# Nanobody mutations against octaprenyl diphosphate synthase

Target, bacterial octaprenyl diphosphate synthase: MVEIGHMRIMEIMSEATNTIAEGEVMQLNNCGNPDTTKEQYLEVIYRKTAKLFESAATIGAVLAGQSNKIEASLNIFGQEMGMAYQLIDDALDYSSSYEMMGKEVGDDLSEGKPTLPLIYALERANPEMQMIIRDAITKKDASHSNKIIDCIEQTGSLALTESKAREASKKAIIALNQLPNNQYKEALISLAEFTVNRSF

Starting nanobody, numbered sequentially rather than by an antibody scheme: QVQLQESGGGLVQAGGSLRLSCVASGRIDPLFAVVWFRQAPGKERKFVAAIDEINTRYAESVKGRFTISRDNAKNTVHLQMNSLKPEDTAVYYCHSEGEDSSEQYWGKGTQVTVSS

Backbone model:
């Protein structure tokens, strides 16, 4: 007979594997689509990236024999940590070295990935820049990358993306509120803060 | 539903200072960013500064001269503008997003005019 803890872990891993696979398919479907919404983008990064963090934190609680209440807290912590991580990663694609900005943008752009900096820029740019960005996504063409990077900066789209990451980091920290105050809780809080601050 | 109202604009000589305020009619969770934009006559709306709970960002053109701050008790965000230049002449807008990310809130703007 399978141990209850072993069965629970297998269930978590099975769900995570399916969700991540679904997220990868959804990301491929969004590639080349300039009409991708923020909600669709956030769903992709949840399934593709945050689900793994969520599952790892939940498994940790199960292995430690934690109550259902603590397990739920760590589940939310992991989810929000993964969201913050991917949001910062996507922002960094457009905020690499100042000197290299125009020449090394955007593995995401050249792959036609409509990530949050581009989505924010599309919402805030003038019609000419909107057409340039839409065309770049559709054709997977980074030839106008200098103009697109300038637009992302001038529209505040990097700042908005980074603020969304910090929002997720703070939600992760809030999820820890009911954990005992000890060095392990402090370490988790530090990890959440480091995830969004280290990327600078 | 959140409504944003800017105030504090006006006419000022170059080198002077102004303090803009953005007051929200609904509660703005401190976790959500508030962003100042400006639009000069005939120009695109451009990013000026942003604040979330603890972090601030500034456009390069205003760094060192402008300071964004938040007073959560009054549900207000301020933009202190020092060492003003004629190039700072614009309508200033505050902006925030709703909790579900699909809603965007914009104020009606406040005019800042910097005379040489």
């Amino acid at each position: 007979m399978v141990e209850i803890g072993h069965m629970r872990i297998m269930e978590i891993m099975s769900e995570a594997t399916n969700t991540i696979a679904e997220g990868e398919v959804m990301q491929l479907n969004n590639c080349g689509n300039p009409d991708t919404t923020k909600e669709q983008y956030l769903e992709v990064i949840y399934r593709k990236t945050a689900k793994l963090f969520e599952s790892a934190a939940t498994i940790g609680a199960v292995l430690a024999g934690q109550s259902n209440k603590i397990e739920a807290s760590l589940n939310i912590f992991g989810q929000e940590m993964g969201m913050a991580y991917q949001l910062i990663d996507d922002a960094l694609d457009y905020s690499s070295s100042y000197e290299m900005m125009g020449k090394e943008v955007g593995d995401d752009l050249s792959e036609g990935k409509p990530t949050l900096p581009l989505i924010y820029a599309l919402e805030r740019a003038n019609p000419e820049m909107q057409m340039i960005i839409r065309d770049a996504i559709t054709k997977k063409d980074a030839s106008h990358s200098n103009k697109i990077i300038d637009c992302i900066e001038q529209t505040g789209s990097l700042a908005l993306t980074e603020s969304k990451a910090r929002e997720a980091s703070k939600k992760a920290i809030i999820a820890l509120n009911q954990l005992p105050n000890n060095q392990y809780k402090e370490a988790l809080i530090s990890l959440a803060e480091f995830t969004v601050n280290r990327s600078f | 539903q959140v409504q944003l109202q800017e105030s504090g604009g006006g006419l000022v000589q170059a080198g002077g200072s102004l303090r803009l305020s953005c007051v929200a009619s609904g509660r703005i969770d401190p976790l959500f960013a508030v962003v100042w934009f400006r639009q000069a006559p005939g120009k695109e709306r451009k990013f000026v500064a942003a604040i979330d709970e603890i972090n601030t960002r500034y456009a390069e053109s205003v760094k060192g001269r402008f300071t964004i701050s938040r007073d959560n008790a009054k549900n207000t965000v301020h933009l202190q503008m020092n060492s003003l230049k004629p190039e700072d002449t614009a309508v200033y807008y505050c902006h925030s997003e709703g909790e579900d990310s699909s809603e965007q809130y914009w104020g009606k703007g406040t005019q800042v005019t910097v005379s040489s």

All structures and effects on binding described here are computed predictions, not measurements.

## Round 1

Q: With the starting nanobody as the template, what does S101T/Q104E in CDR3 do?

A: The modelled interface deteriorates. Thr101 keeps a backbone hydrogen bond to target Lys38 but loses serine's bond to Lys164. Position 104 trades a hydrogen bond with target Glu123 for a salt bridge with Arg124, which loses its bond to binder His95. The new bridge may compete with that contact.

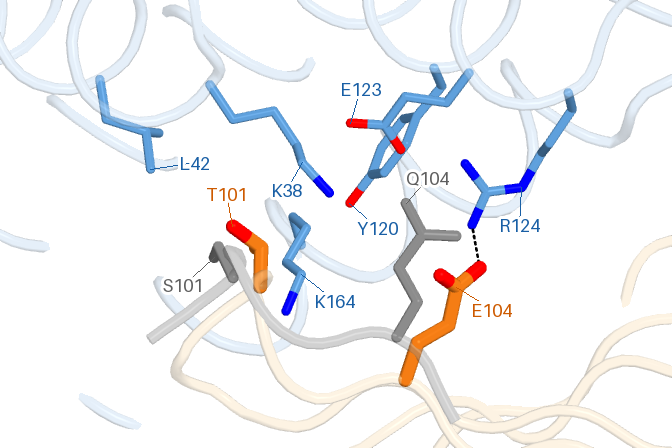
S101T/Q104E near target Lys38, Glu123, Arg124 and Lys164, with old side chains gray, new ones orange and target residues blue. Here and below, any dashes link polar atoms that lie close in one sampled model; the discussion ignores those that don't recur across predictions.

## Round 2

Q: How does R57F/E97N, spanning CDR2 and CDR3, fare?

A: It is a far poorer predicted binder and cannot be placed reliably. In the template, Arg57 pairs with target Glu162, while Glu97 bridges target Lys38 and Arg124 and hydrogen-bonds to Tyr120. Removing both charges probably costs important anchoring.

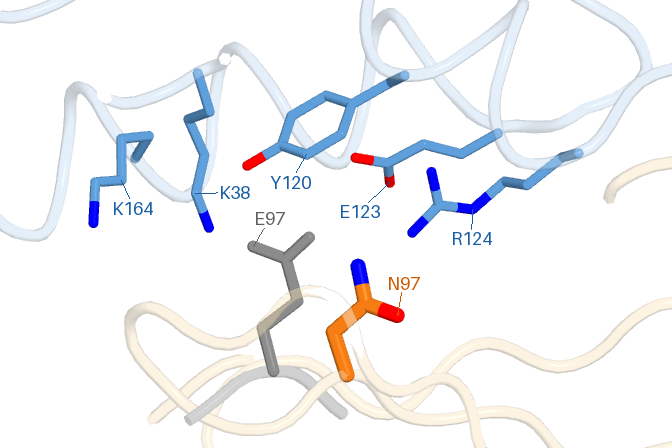
E97N among target Lys38, Tyr120, Glu123 and Arg124.

## Round 3

Q: What follows from N55A in CDR2?

A: The design is predicted to bind more tightly and becomes the template. Ala55 gives up asparagine's hydrogen bond to target Arg166 but still rests against that residue, now joined by binder Ile54. The smaller side chain may let the loop settle closer.

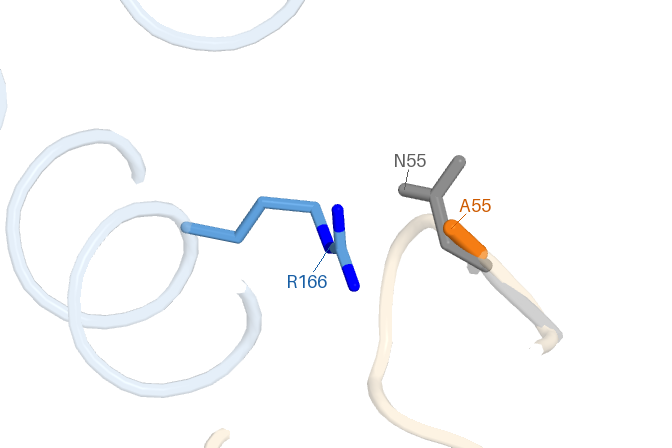
N55A beside target Arg166.

## Round 4

Q: How does D52S/Q104H compare with the new template?

A: It is far inferior by the score, with no dependable bound structure. In CDR2, Asp52 makes a salt bridge to target Arg166 and a hydrogen bond to Ser163, while binder Gln104 bonds to target Glu123. Serine cannot supply the bridge, although either mutation could be responsible.

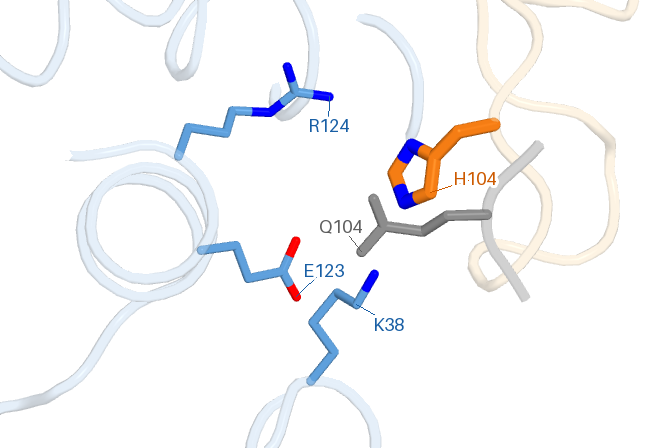
Q104H near target Lys38, Glu123 and Arg124.

## Round 5

Q: What happens with A55W/R57K, both in CDR2?

A: The modelled interaction gets weaker. Trp55 spreads beyond target Arg166 onto Ala159, Glu162 and Ser163, while binder Asp52 loses target Ser163 and gains a bridge to Lys170. Lys57 retains arginine's salt bridge to target Glu162 but not the one to Glu153. The bulky ring may displace more useful contacts.

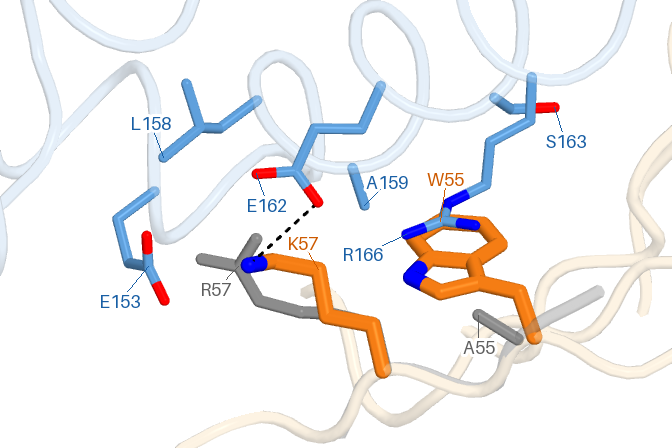
A55W/R57K facing target Glu153, Ala159, Glu162, Ser163 and Arg166.

## Round 6

Q: What does S101T do alone?

A: Predicted binding is essentially unchanged, and the template keeps serine. Threonine adds packing against target Lys38 and hydrogen-bonds to Glu39 instead of Lys164, but binder Asp100 now lies near that same acidic Glu39. This apparently even trade suggests that Q104E caused the loss in round 1, although the template has since changed.

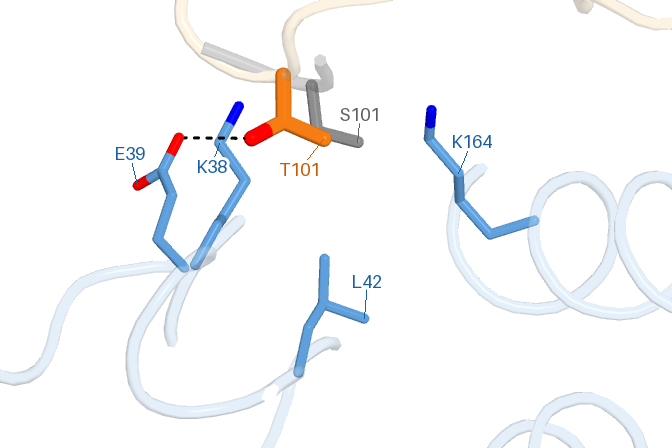
S101T near target Lys38, Glu39 and Lys164.

## Round 7

Q: What is the effect of H95T in CDR3?

A: The mutant is predicted to bind more weakly. His95 hydrogen-bonds to target Arg124, whereas the shorter threonine finds no lasting contact. Binder Glu97 also loses its bridge to that arginine, and Ser101 its bond to target Lys164, so histidine seems to organize a wider polar network.

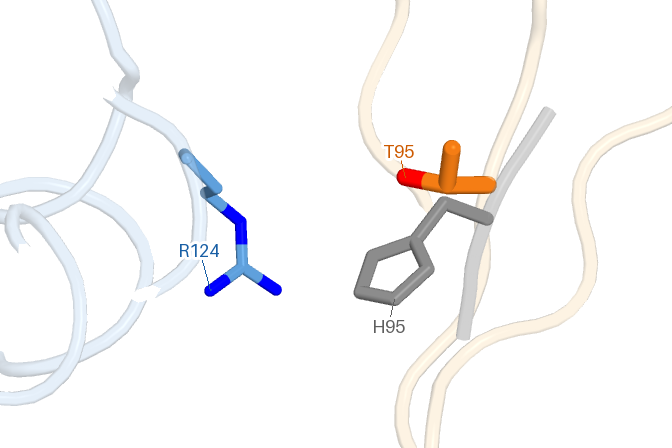
H95T beside target Arg124.

## Round 8

Q: How does the design respond to Q104Y?

A: It is about level by the score, so Gln104 stays. Tyrosine preserves the hydrogen bond to target Glu123 and adds packing there. Losses elsewhere may offset this: binder Glu53 leaves target Lys170, and binder Ser101 leaves target Lys164.

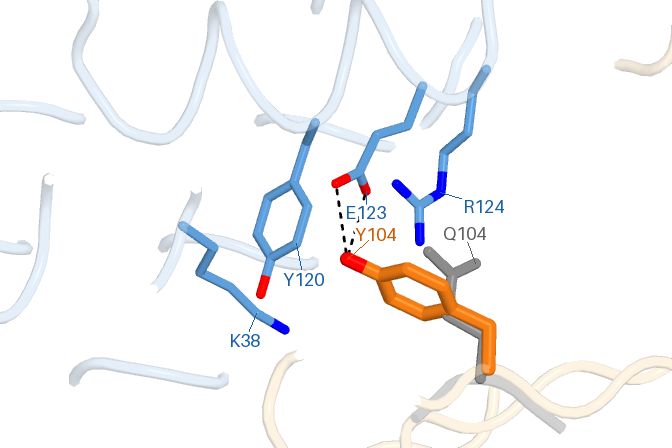
Q104Y near target Tyr120, Glu123 and Arg124.

## Round 9

Q: What comes of E53D/G98D, in CDR2 and CDR3?

A: The modelled interface improves, and both mutations enter the template. Asp53 keeps glutamate's packing against target Lys170 and adds a salt bridge. Asp98 only grazes target Lys164, where glycine had no stable contact. Binder Phe32 gains target Ser163 and Arg166, while binder Leu31 leaves Lys170. The bridge is a plausible cause, but neither mutation is tested alone.

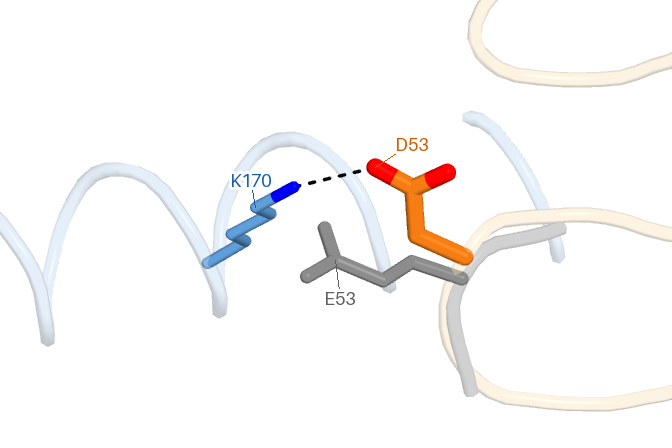
E53D beside target Lys170.

## Round 10

Q: Where does F32R/D52E, in CDR1 and CDR2, leave the design?

A: It becomes a much poorer predicted binder, with no trustworthy placement. The template's Phe32 lies across target Ser163, Arg166 and Glu167, and its Asp52 grips the first two. An arginine might be repelled by Arg166, and the longer acid might fit poorly.

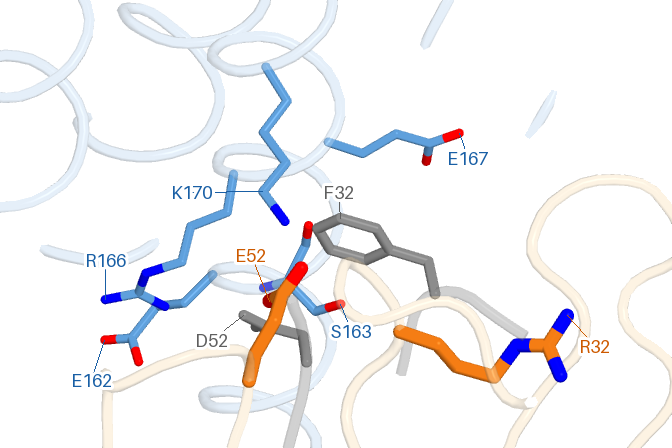
F32R/D52E near target Ser163, Arg166 and Glu167.

## Round 11

Q: What does D100W/S101D do in CDR3?

A: The modelled interaction weakens. Asp100 only brushes target Lys164, but binder Ser101 hydrogen-bonds to both Lys38 and Lys164 of the target. Neither replacement holds a contact, and binder Phe32 and Glu97 lose some packing, which suggests a shift extending beyond the mutated residues.

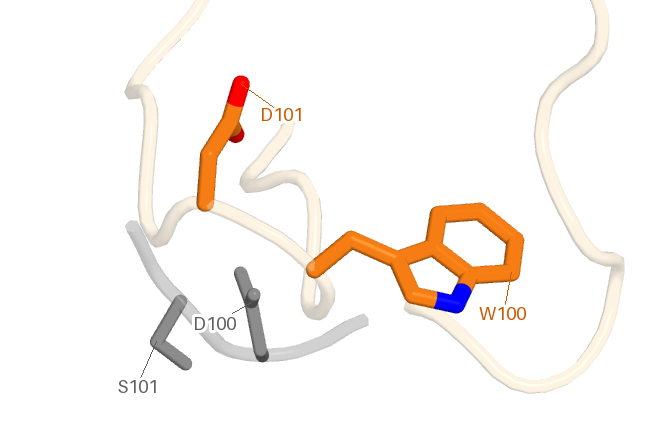
D100W/S101D with the old binder overlaid on the new pose and no target residue near enough to draw.

## Round 12

Q: How do the two asparagines of D53N/S101N perform?

A: The design is inferior by the score. Neutral Asn53 loses the salt bridge to target Lys170 and merely skims the helix, while Asn101 loses serine's bonds to target Lys38 and Lys164. Binder Phe32 also packs less broadly. Both mutations may contribute.

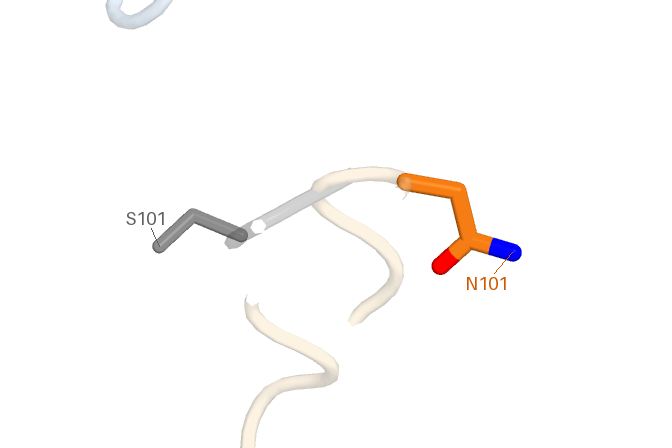
S101N with the old binder superimposed on the new pose and no target residue within drawing range.

## Round 13

Q: What results from E99V/Q104D in CDR3?

A: Weaker binding is predicted. Val99 replaces a like-charge encounter with target Glu167 by packing, but loses the backbone bond to Lys164. Asp104 bridges to target Arg124 yet places negative charge beside Glu123, glutamine's former partner. As in round 1, an extra salt bridge at 104 does not ensure a gain.

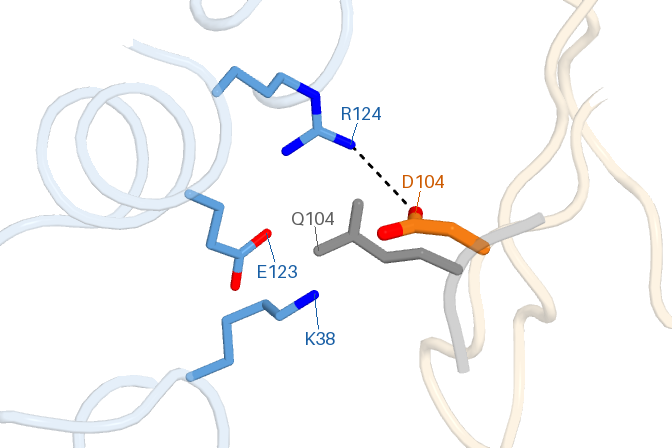
Q104D near target Lys38, Glu123 and Arg124.

## Round 14

Q: How does H95P/E99R affect the complex?

A: The modelled interface deteriorates. Proline cannot reproduce histidine's hydrogen bond to target Arg124. Arg99 might seem suited to target Glu167, yet it only grazes Lys164, losing glutamate's backbone bond there. Binder Phe32 also loses its packing on the helix.

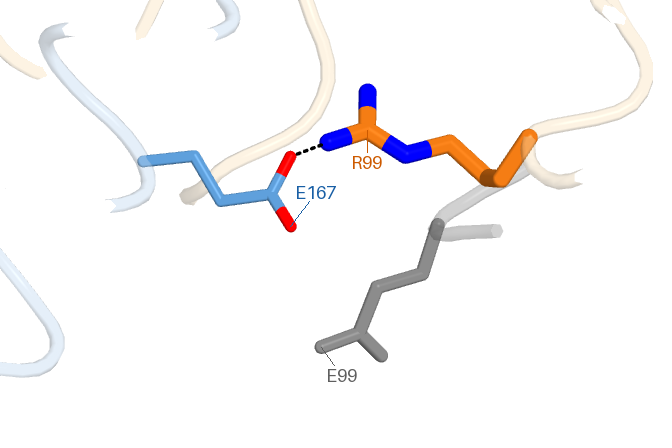
E99R near target Glu167, with the old binder overlaid on the new pose.

## Round 15

Q: What is the outcome of E97D/D98A?

A: The mutant is a poorer predicted binder. Asp97 keeps the polar bonds to target Lys38, Arg124 and Tyr120 but no longer packs against the tyrosine. Ala98 gains a backbone bond to target Lys38, while binder Gln104 loses target Glu123 and binder Phe32 loses some packing. Glutamate's length may matter alongside its charge.

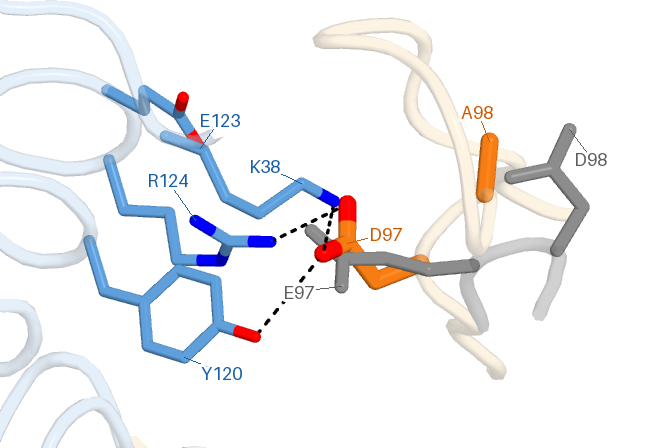
E97D/D98A near target Lys38, Tyr120, Glu123 and Arg124.

## Round 16

Q: What happens when CDR1 receives A33V/V35L?

A: The modelled interaction gets stronger, and this design becomes the template. Val33 packs against target Ser163, which alanine scarcely reaches, and Leu35 maintains contact with target Leu160. Binder Phe32 exchanges target Arg166 for Lys164, while framework Phe37 and Phe47 add packing on target Gly156 and Gln154, respectively. Modestly larger nonpolar groups probably fill this surface better.

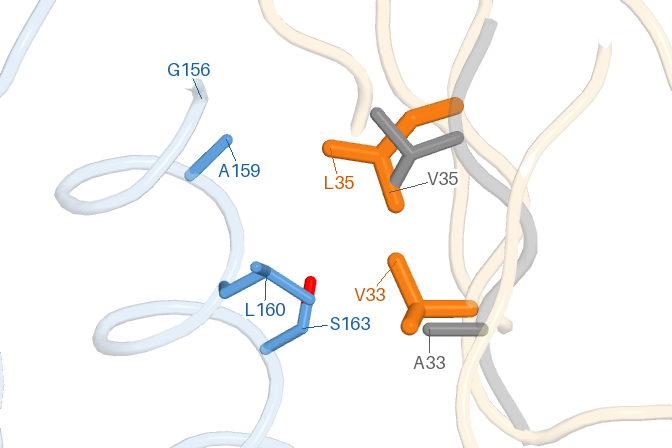
A33V/V35L against target Gly156, Ala159, Leu160 and Ser163.

## Round 17

Q: How does L35H/D52E compare with this template?

A: It is predicted to bind far more weakly. His35 still touches target Leu160, and Glu52 retains the bonds to target Ser163 and Arg166, so their own contacts do not explain the drop. Binder Phe32, however, loses its packing on target Ser163, Lys164 and Glu167, perhaps because the nanobody sits differently.

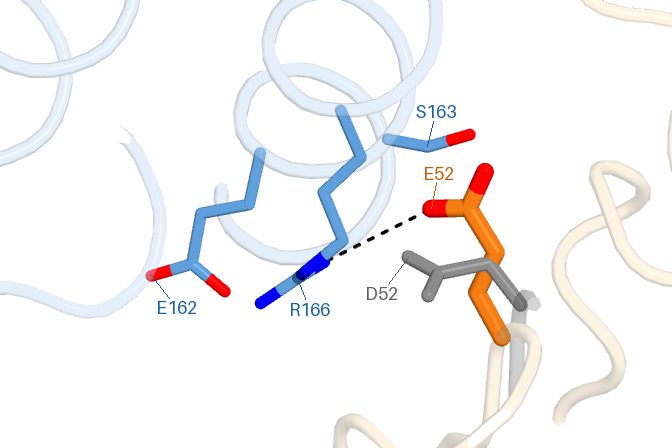
D52E near target Glu162, Ser163 and Arg166.

## What this target wants from a binder

The best design comes from round 16. It carries A33V/V35L/E53D/N55A/G98D and is a far better predicted binder than the starting nanobody.

Final sequence: QVQLQESGGGLVQAGGSLRLSCVASGRIDPLFVVLWFRQAPGKERKFVAAIDDIATRYAESVKGRFTISRDNAKNTVHLQMNSLKPEDTAVYYCHSEDEDSSEQYWGKGTQVTVSS

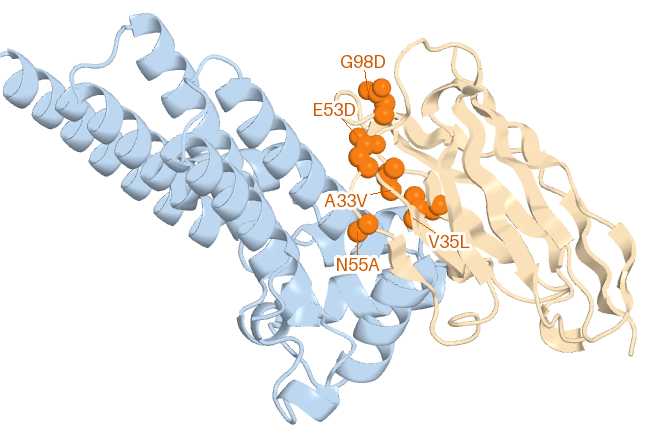
The final complex, with the target pale blue, the binder pale orange and side chains that differ from the start as orange spheres.

The predictions favor nonpolar packing along the target from Gln154 to Glu167, supplied by binder Phe32, Val33, Leu35, Phe37 and Phe47. Phe47 also bonds backbone to backbone with target Gln154. A small Ala55 sits with Ile54 against target Arg166.

Around this patch, they favor complementary charges of suitable length. Binder Asp52 and Asp53 meet target Arg166 and Lys170, Arg57 meets target Glu153 and Glu162, and Glu97 meets target Lys38 and Arg124, supported by binder His95. Position 104 accepts glutamine or tyrosine as a neutral partner for target Glu123, and position 101 tolerates serine or threonine.

The predictions disfavor replacing His95, altering Asp52 or Glu97, putting an acid at 104, and changes that pull Phe32 off the helix. Apart from His95, these warnings rest on paired mutations, so the individual contributions remain uncertain.